Shaping a nanobody against human IFT25

The surface to cover is a patch of beta strands and neighbouring loops on human intraflagellar transport protein 25 homolog (IFT25), where hydrophobic side chains lie among polar and charged ones. The binder is a 126-residue nanobody, and numbering runs sequentially along each chain. However believable they look, all structures and binding effects here are computed, not measured.

Target sequence: MRKIDLCLSSEGSEVILATSSDEKHPPENIIDGNPETFWTTTGMFPQEFIICFHKHVRIERLVIQSYFVQTLKIEKSTSKEPVDFEQWIEKDLVHTEGQLQNEEIVAHDGSATYLRFIIVSAFDHFASVHSVSAEGTVVSNLSS

Starting nanobody: QVQLVESGGGLVQPGGSLRLSCAASGFTFRFIRRGAMGWFRQAPGQGLEAVAAIILLTGTTYYADSVKGRFTISRDNSKNTLYLQMNSLRAEDTAVYYCAAARRADYGEPGDYDYWGQGTLVTVSS

Here is the predicted structure of the unmutated complex.
């Protein structure tokens, strides 16, 4: 089976929900494959976004590039709808002034249709997410 | 015509409880499924303060730090009604409480919300 970046919008994935919408830094920037774009929070924490793969996938590795994120929770769901999320990964990220955070996570039990990213807290009044990528395989396309 | 109508406000002593309701008409929660609903409050002479929000797609809830652990937001999709259960009330909770709905899941600022109720007064006084 070929391994691809499962999160890319060009591979059919979509950010179906985000709790912040800044006109210049919209949530679609998280998965557009462009390292110069980002999504930014515009309100109080926690903040979240949800990626829908529109297919069943098995995730082997996550890479998250962000700024000011302190505590990140990742939940996943294999349901037809974005419900019944289960806790999967929780990380406390490190902030270094002037440097993007780059978290590479080897994933276990990475079966999903949806990923929910919860920024629980941040090192400042806002945080940004520059990319989320997921290496893995497509198990099946969602069908009726 | 979209309408949000709050009820359940009143006078209560410190430590008491109230349950606010917000009946929605002119739309269903399914219509704004990728949106949010929330409660705001405004004390005399103050600006609007976000109190609680619920994301309609997932049911996820958010609370202001000042009410966390004391207030619970919930909804009943079959009745198209939003609720705020307010326990352990304090004098500083005295305010007009507003129900609001947003077509997007942005939840933290008054400007995020497309539709507003008329408000219901909650007075916490001995």
């Amino acid at each position: 089976m070929r391994k691809i970046d499962l999160c890319l919008s060009s591979e059919g994935s979509e950010v179906i929900l985000a709790t912040s919408s800044d006109e210049k830094h919209p949530p679609e920037n998280i998965i557009d494959g462009n390292p110069e774009t980002f999504w930014t929070t515009t309100g109080m924490f926690p903040q979240e976004f949800i990626i829908c793969f529109h297919k069943h996938v098995r995730i082997e590795r996550l890479v998250i590039q962000s700024y000011f994120v302190q505590t990140l929770k990742i939940e996943k769901s294999t349901s037809k709808e974005p419900v019944d999320f289960e806790q999967w990964i929780e990380k406390d990220l490190v902030h270094t002034e002037g440097q993007l955070q780059n978290e590479e996570i080897v994933a276990h039990d990475g079966s999903a249709t949806y990923l929910r990213f919860i920024i629980v807290s941040a090192f400042d009044h806002f945080a940004s997410v520059h990319s989320v990528s997921a290496e893995g395989t497509v198990v099946s396309n969602l069908s009726s | 015509q979209v309408q949000l109508v709050e009820s359940g406000g009143g006078l209560v002593q410190p430590g008491g409880s109230l349950r606010l309701s917000c009946a929605a008409s002119g739309f269903t929660f399914r219509f704004i499924r990728r949106g949010a609903m929330g409660w705001f409050r405004q004390a005399p002479g103050q600006g609007l303060e976000a109190v609680a929000a619920i994301i309609l797609l997932t049911g996820t809830t958010y609370y202001a730090d000042s009410v966390k652990g004391r207030f619970t937001i919930s909804r009943d999709n079959s009745k198209n009604t939003l609720y705020l259960q307010m326990n352990s009330l304090r004098a500083e909770d005295t305010a007009v409480y507003y129900c609001a709905a947003a077509r997007r899941a942005d939840y933290g600022e008054p400007g995020d919300y497309d539709y507003w109720g008329q408000g219901t007064l909650v007075t916490v006084s001995s």

Each candidate makes one or more swaps in the parent, the best design so far. Residues belong to the binder unless marked as the target's.

Q: In CDR3, Y107 rests on target T19 and hydrogen-bonds to the backbone of target P46. How does binding shift, if at all, with Y107→I?

A: Predicted binding hardly shifts, and the parent stays. Isoleucine makes no lasting contact, while CDR2 trades some contacts for others, including a hydrogen bond from T58 to target E48, which may compensate.

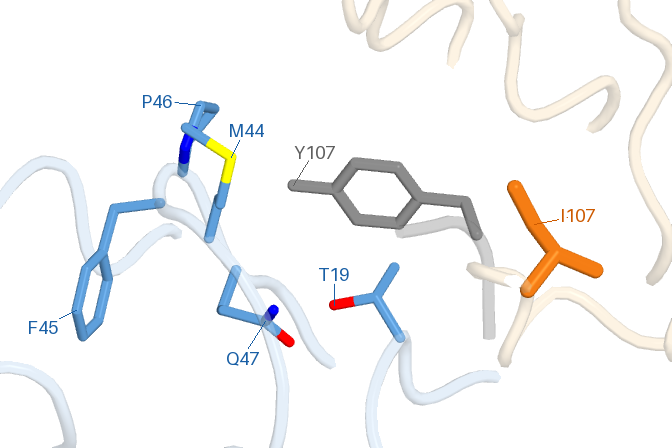
Y107→I, with the old side chain gray, the new one orange, and target residues including T19 and P46 blue. Throughout, dashed lines are the polar contacts of just the one model drawn; some don't hold up in repeat predictions, and the text doesn't count them.

Q: G108 in CDR3 has no regular partner on the target. Does G108→S outperform the parent?

A: Yes, it is predicted to, and it becomes the parent. Serine brushes target G43 and M44. With so light a contact, part of the gain may come from stiffening the loop.

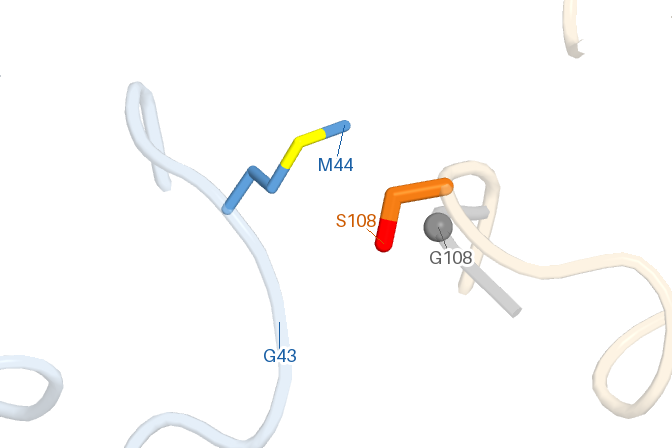
G108→S beside target G43 and M44.

Q: I55 in CDR2 lies against target L17, while A102 in CDR3 makes no stable contact. Is binding worse after I55→L and A102→G?

A: Yes, the prediction is far worse. No reliable binding arrangement emerges, so contacts cannot tell us which swap is responsible.

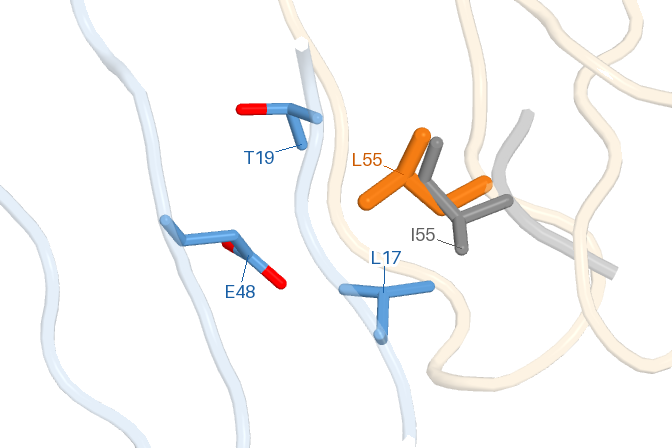
I55→L near target L17, T19 and E48.

Q: R34 in CDR1 forms a salt bridge with target E14 and leans on target I16. How would you rate R34→L against the parent?

A: It is expected to underperform badly, and its placement is uncertain. Leucine is hydrophobic but uncharged, so losing the salt bridge may matter to this parent.

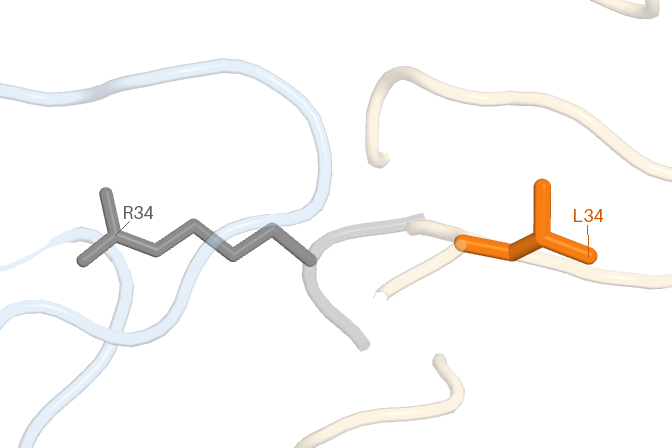
R34→L, with the old binder laid onto the new pose and no target residue near enough to draw.

Q: D106 in CDR3 lies along target T19, S20 and S21, hydrogen-bonding to the last. Would D106→V, with R34→G at the salt bridge, give a stronger or weaker binder?

A: Much weaker in the prediction, with no settled fit. Both swaps remove polar interactions, and either could be the cause.

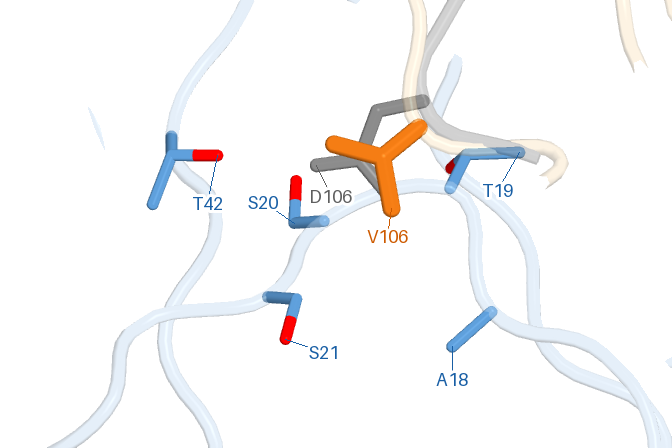
D106→V beside target T19, S20 and S21.

Q: Y107→F keeps the ring that meets target T19 but drops the hydroxyl. Good idea or bad for binding?

A: Bad: predicted binding falls steeply, leaving no dependable pose. Losing the hydrogen bond to target P46 is a tempting explanation, but isoleucine also lacks it and is tolerated in the starting design. The contacts leave this difference unexplained.

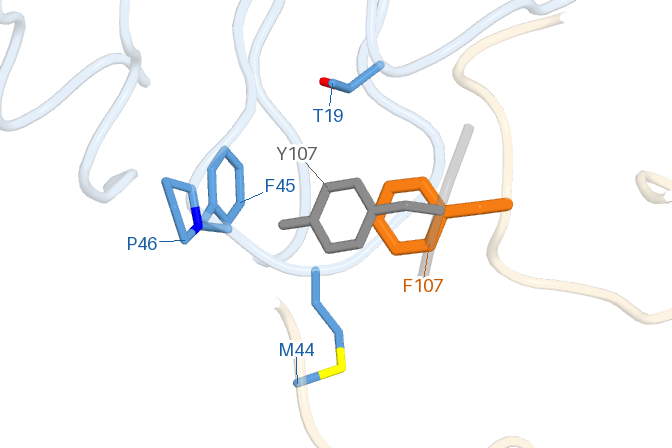
Y107→F among target T19, M44, F45 and P46.

Q: Y62 in CDR2 touches target P46 and hydrogen-bonds to target E48, and R104 in CDR3 touches target S21. Which way does binding move with Y62→M and R104→S?

A: Sharply downward, as modelled. The complex is too uncertain to read, and the two effects cannot be separated.

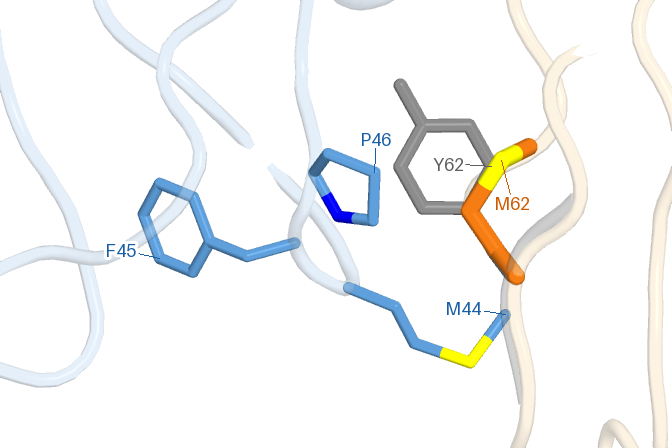
Y62→M near target M44, F45 and P46, with the old binder laid onto the new pose.

Q: R34→G alone removes the side chain that reaches target E14 and I16. Is it fair to say this beats the parent?

A: No, it is predicted to fall far short, with no clear placement. This swap is thus damaging even without D106→V.

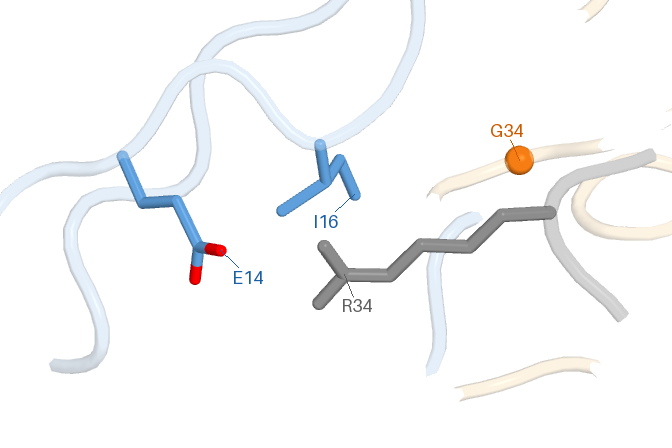
R34→G beside target E14 and I16.

Q: R34→I offers the same target pair a branched hydrophobic side chain. Is this a worse binder than the parent?

A: Yes, far worse by computation, and it finds no convincing fit. Leucine, glycine and isoleucine fare alike, suggesting that this parent relies on arginine's charge or reach.

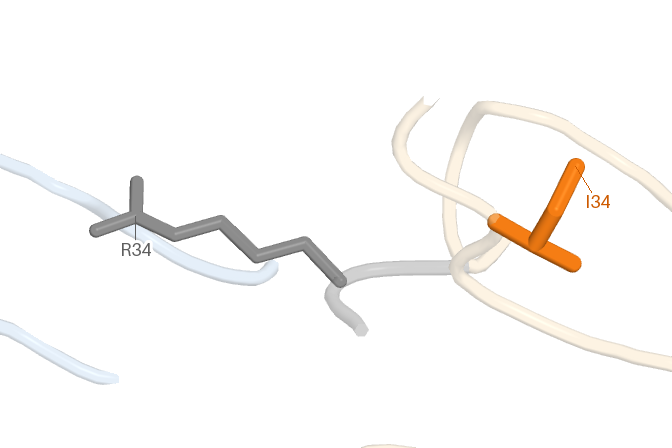
R34→I, with the old binder overlaid on the new pose and no target residue within drawing range.

Q: I32 in CDR1 has no steady partner, I55 meets target L17, and Y62 meets target P46 and E48. How do you judge I32→R, I55→L and Y62→A together?

A: The candidate probably matches the parent in predicted binding, so the parent stays. The pose shifts: L55 meets target T19 and E48, A62 and framework A50 meet target M44, and T58 hydrogen-bonds to target E48 and R116. R32 stays unengaged. The gains may be offset by the loss of R34's salt bridge and of some CDR3 contacts with target S21.

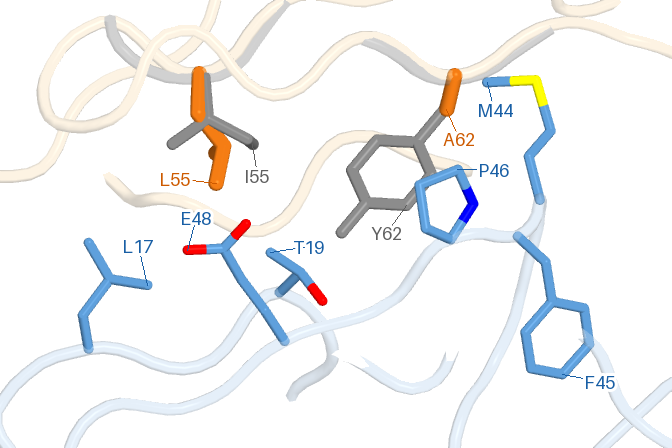
Y62→A and I55→L near target L17, T19, M44 and E48, with the old binder laid onto the new pose.

Q: I55 sits on target L17, and D106 hydrogen-bonds to target S21. Would you call the binder stronger or weaker after I55→L and D106→K?

A: Far weaker, the prediction says, with no trustworthy pose. Long, positive lysine may fit poorly against that target loop, though it is not tested alone.

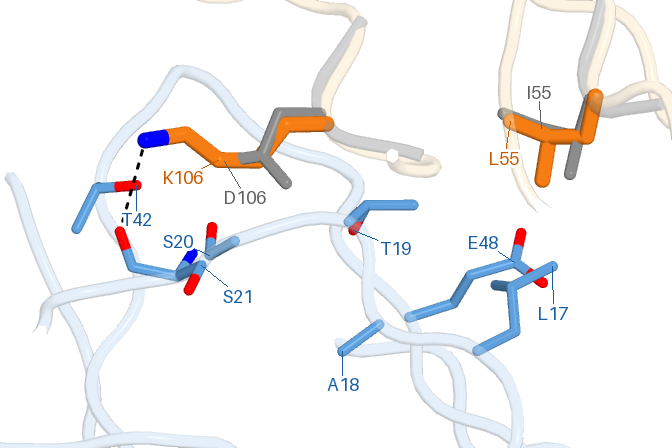
D106→K and I55→L near target L17, T19, S21 and E48.

Q: L57 in CDR2 nestles among target I16, L17 and P82. Is L57→Y a good or bad move?

A: A bad one: modelled binding drops heavily, and the placement becomes unclear. Tyrosine is plausibly too bulky for this hydrophobic spot.

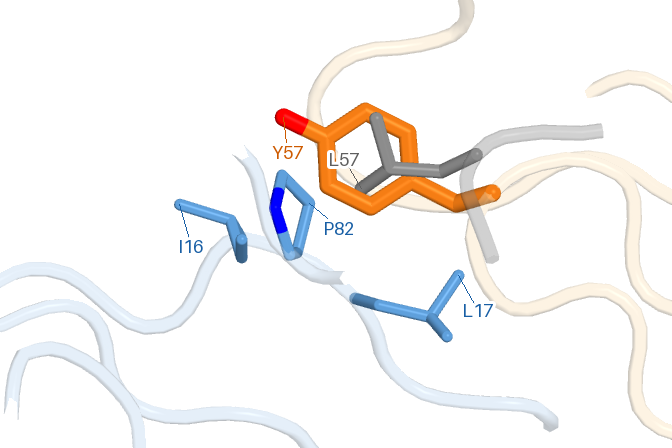
L57→Y against target I16, L17 and P82.

Q: Y62 engages target P46 and E48, and D106 runs along target T19 to S21. How does binding shift with Y62→A and D106→G?

A: Predicted binding shifts upward, and this candidate becomes the parent. The nanobody repositions, bringing A62 and A50 onto target M44, I55 onto target T19, and T58 into a hydrogen bond with target E48. G106 only grazes target A18 to S20, while R34's salt bridge and R104's contact with target S21 disappear. Both candidates with Y62→A move similarly, so alanine probably makes room for target M44, but the gain belongs to the pair.

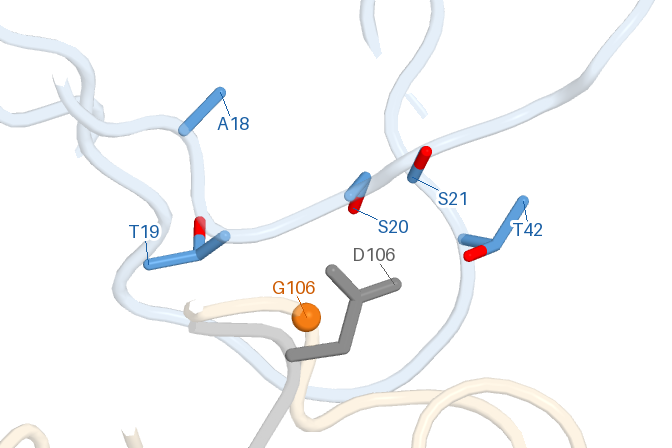
D106→G beside target A18, T19, S20 and S21.

Q: In CDR3, A105 skims target L17 to T19, Y107 holds target T19, M44 and P46, and S108 touches target G43. Do A105→F, Y107→S and S108→L together outperform the parent?

A: No, they are predicted to do far worse, with no well-defined complex. Crowding by the larger side chains or loss of the tyrosine could be responsible.

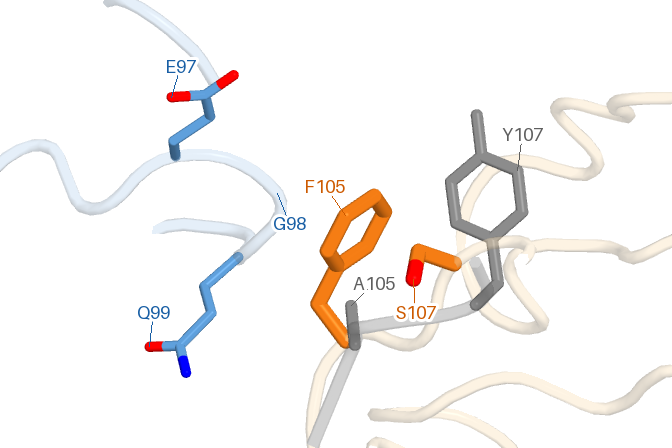
Y107→S and A105→F with target E97, G98 and Q99, the old binder laid onto the new pose.

Q: Y107 also pairs its backbone with that of target T19, while S108 sits by target G43. Is binding worse after Y107→S and S108→D?

A: Yes, much worse as computed, and no firm pose appears. Removing the ring and putting a negative charge near target backbone carbonyls are both plausible costs.

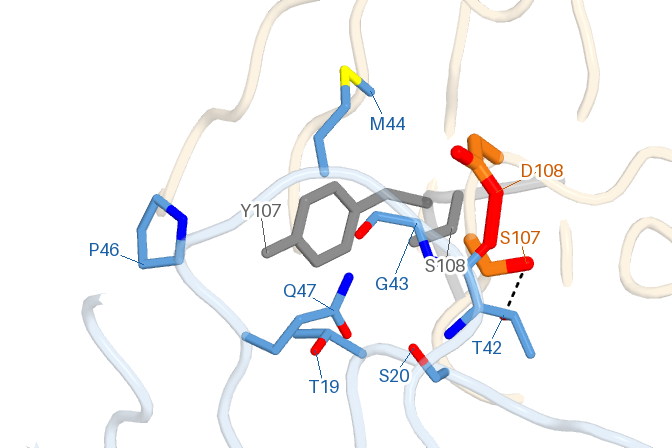
Y107→S and S108→D near target T19, G43, M44 and P46.

Q: I55 now rests on target T19, while I32 and A102 make no lasting contact. How would you assess I32→R, I55→L and A102→G?

A: The candidate is expected to outperform the parent, and replaces it. L55 reaches target T19 and E48, while R32 and G102 have no stable partners. T58 loses its packing against target E48, and Y107 its packing against target M44. No single swap earns the credit. Two of them fare badly in an earlier parent, so the shifted pose or R32 may make the difference.

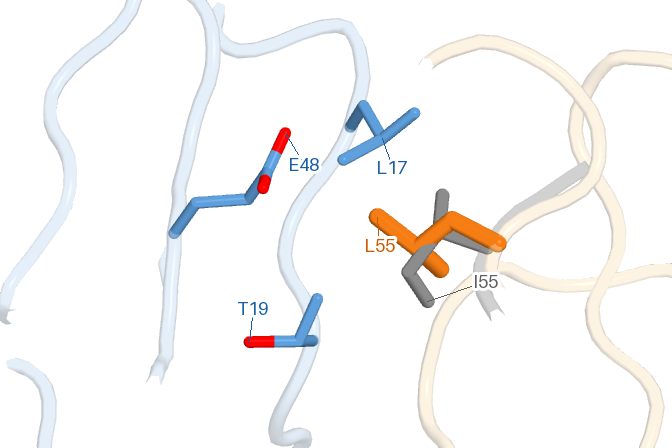
I55→L among target L17, T19 and E48.

Q: R34 now only grazes target I16 and P82, while S108 touches target G43 and hydrogen-bonds to target T42, M44 and Q47. R34→L with S108→Y: good idea or bad?

A: Bad: predicted binding plunges, and no credible fit remains. Tyrosine probably cannot reproduce serine's close hydrogen bonds, although R34→L, harmful alone earlier, may contribute.

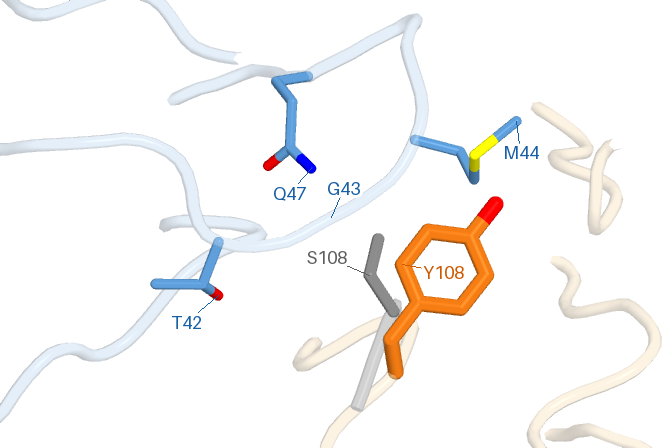
S108→Y beside target T42, G43, M44 and Q47.

The best design carries I32→R, I55→L, Y62→A, A102→G, D106→G and G108→S. It is predicted to bind far better than the start, and its interface is modelled with confidence.

Final nanobody: QVQLVESGGGLVQPGGSLRLSCAASGFTFRFRRRGAMGWFRQAPGQGLEAVAAILLLTGTTAYADSVKGRFTISRDNSKNTLYLQMNSLRAEDTAVYYCAAGRRAGYSEPGDYDYWGQGTLVTVSS

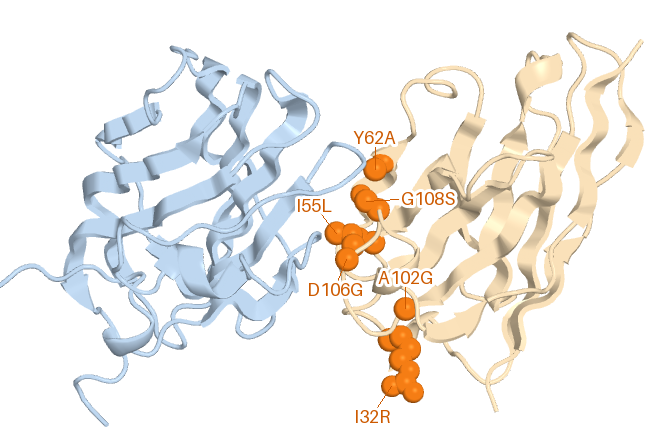
The final complex, with the target pale blue, the binder pale orange and side chains that differ from the start as orange spheres.

On this target, the predictions favor modest hydrophobic side chains: L55 on target T19 and E48, L57 on target L17 and P82, A105 on target L17, and A50 and A62 on target M44. Hydroxyl-bearing residues supply the hydrogen bonds. T58 and T60 bond to target E48, and T60 also to target R116. Y107 bonds to the backbone of target T19 and P46, and S108 to target Q47 and the backbone of target T42 and M44, with E109 resting on target T42.

The predictions also favor glycine at binder position 106 alongside alanine at 62, and keeping R34, even though its salt bridge is gone in the final pose. They argue against tyrosine at 57, phenylalanine at 107, and combinations that put serine at 107 or a bulky or acidic side chain at 108.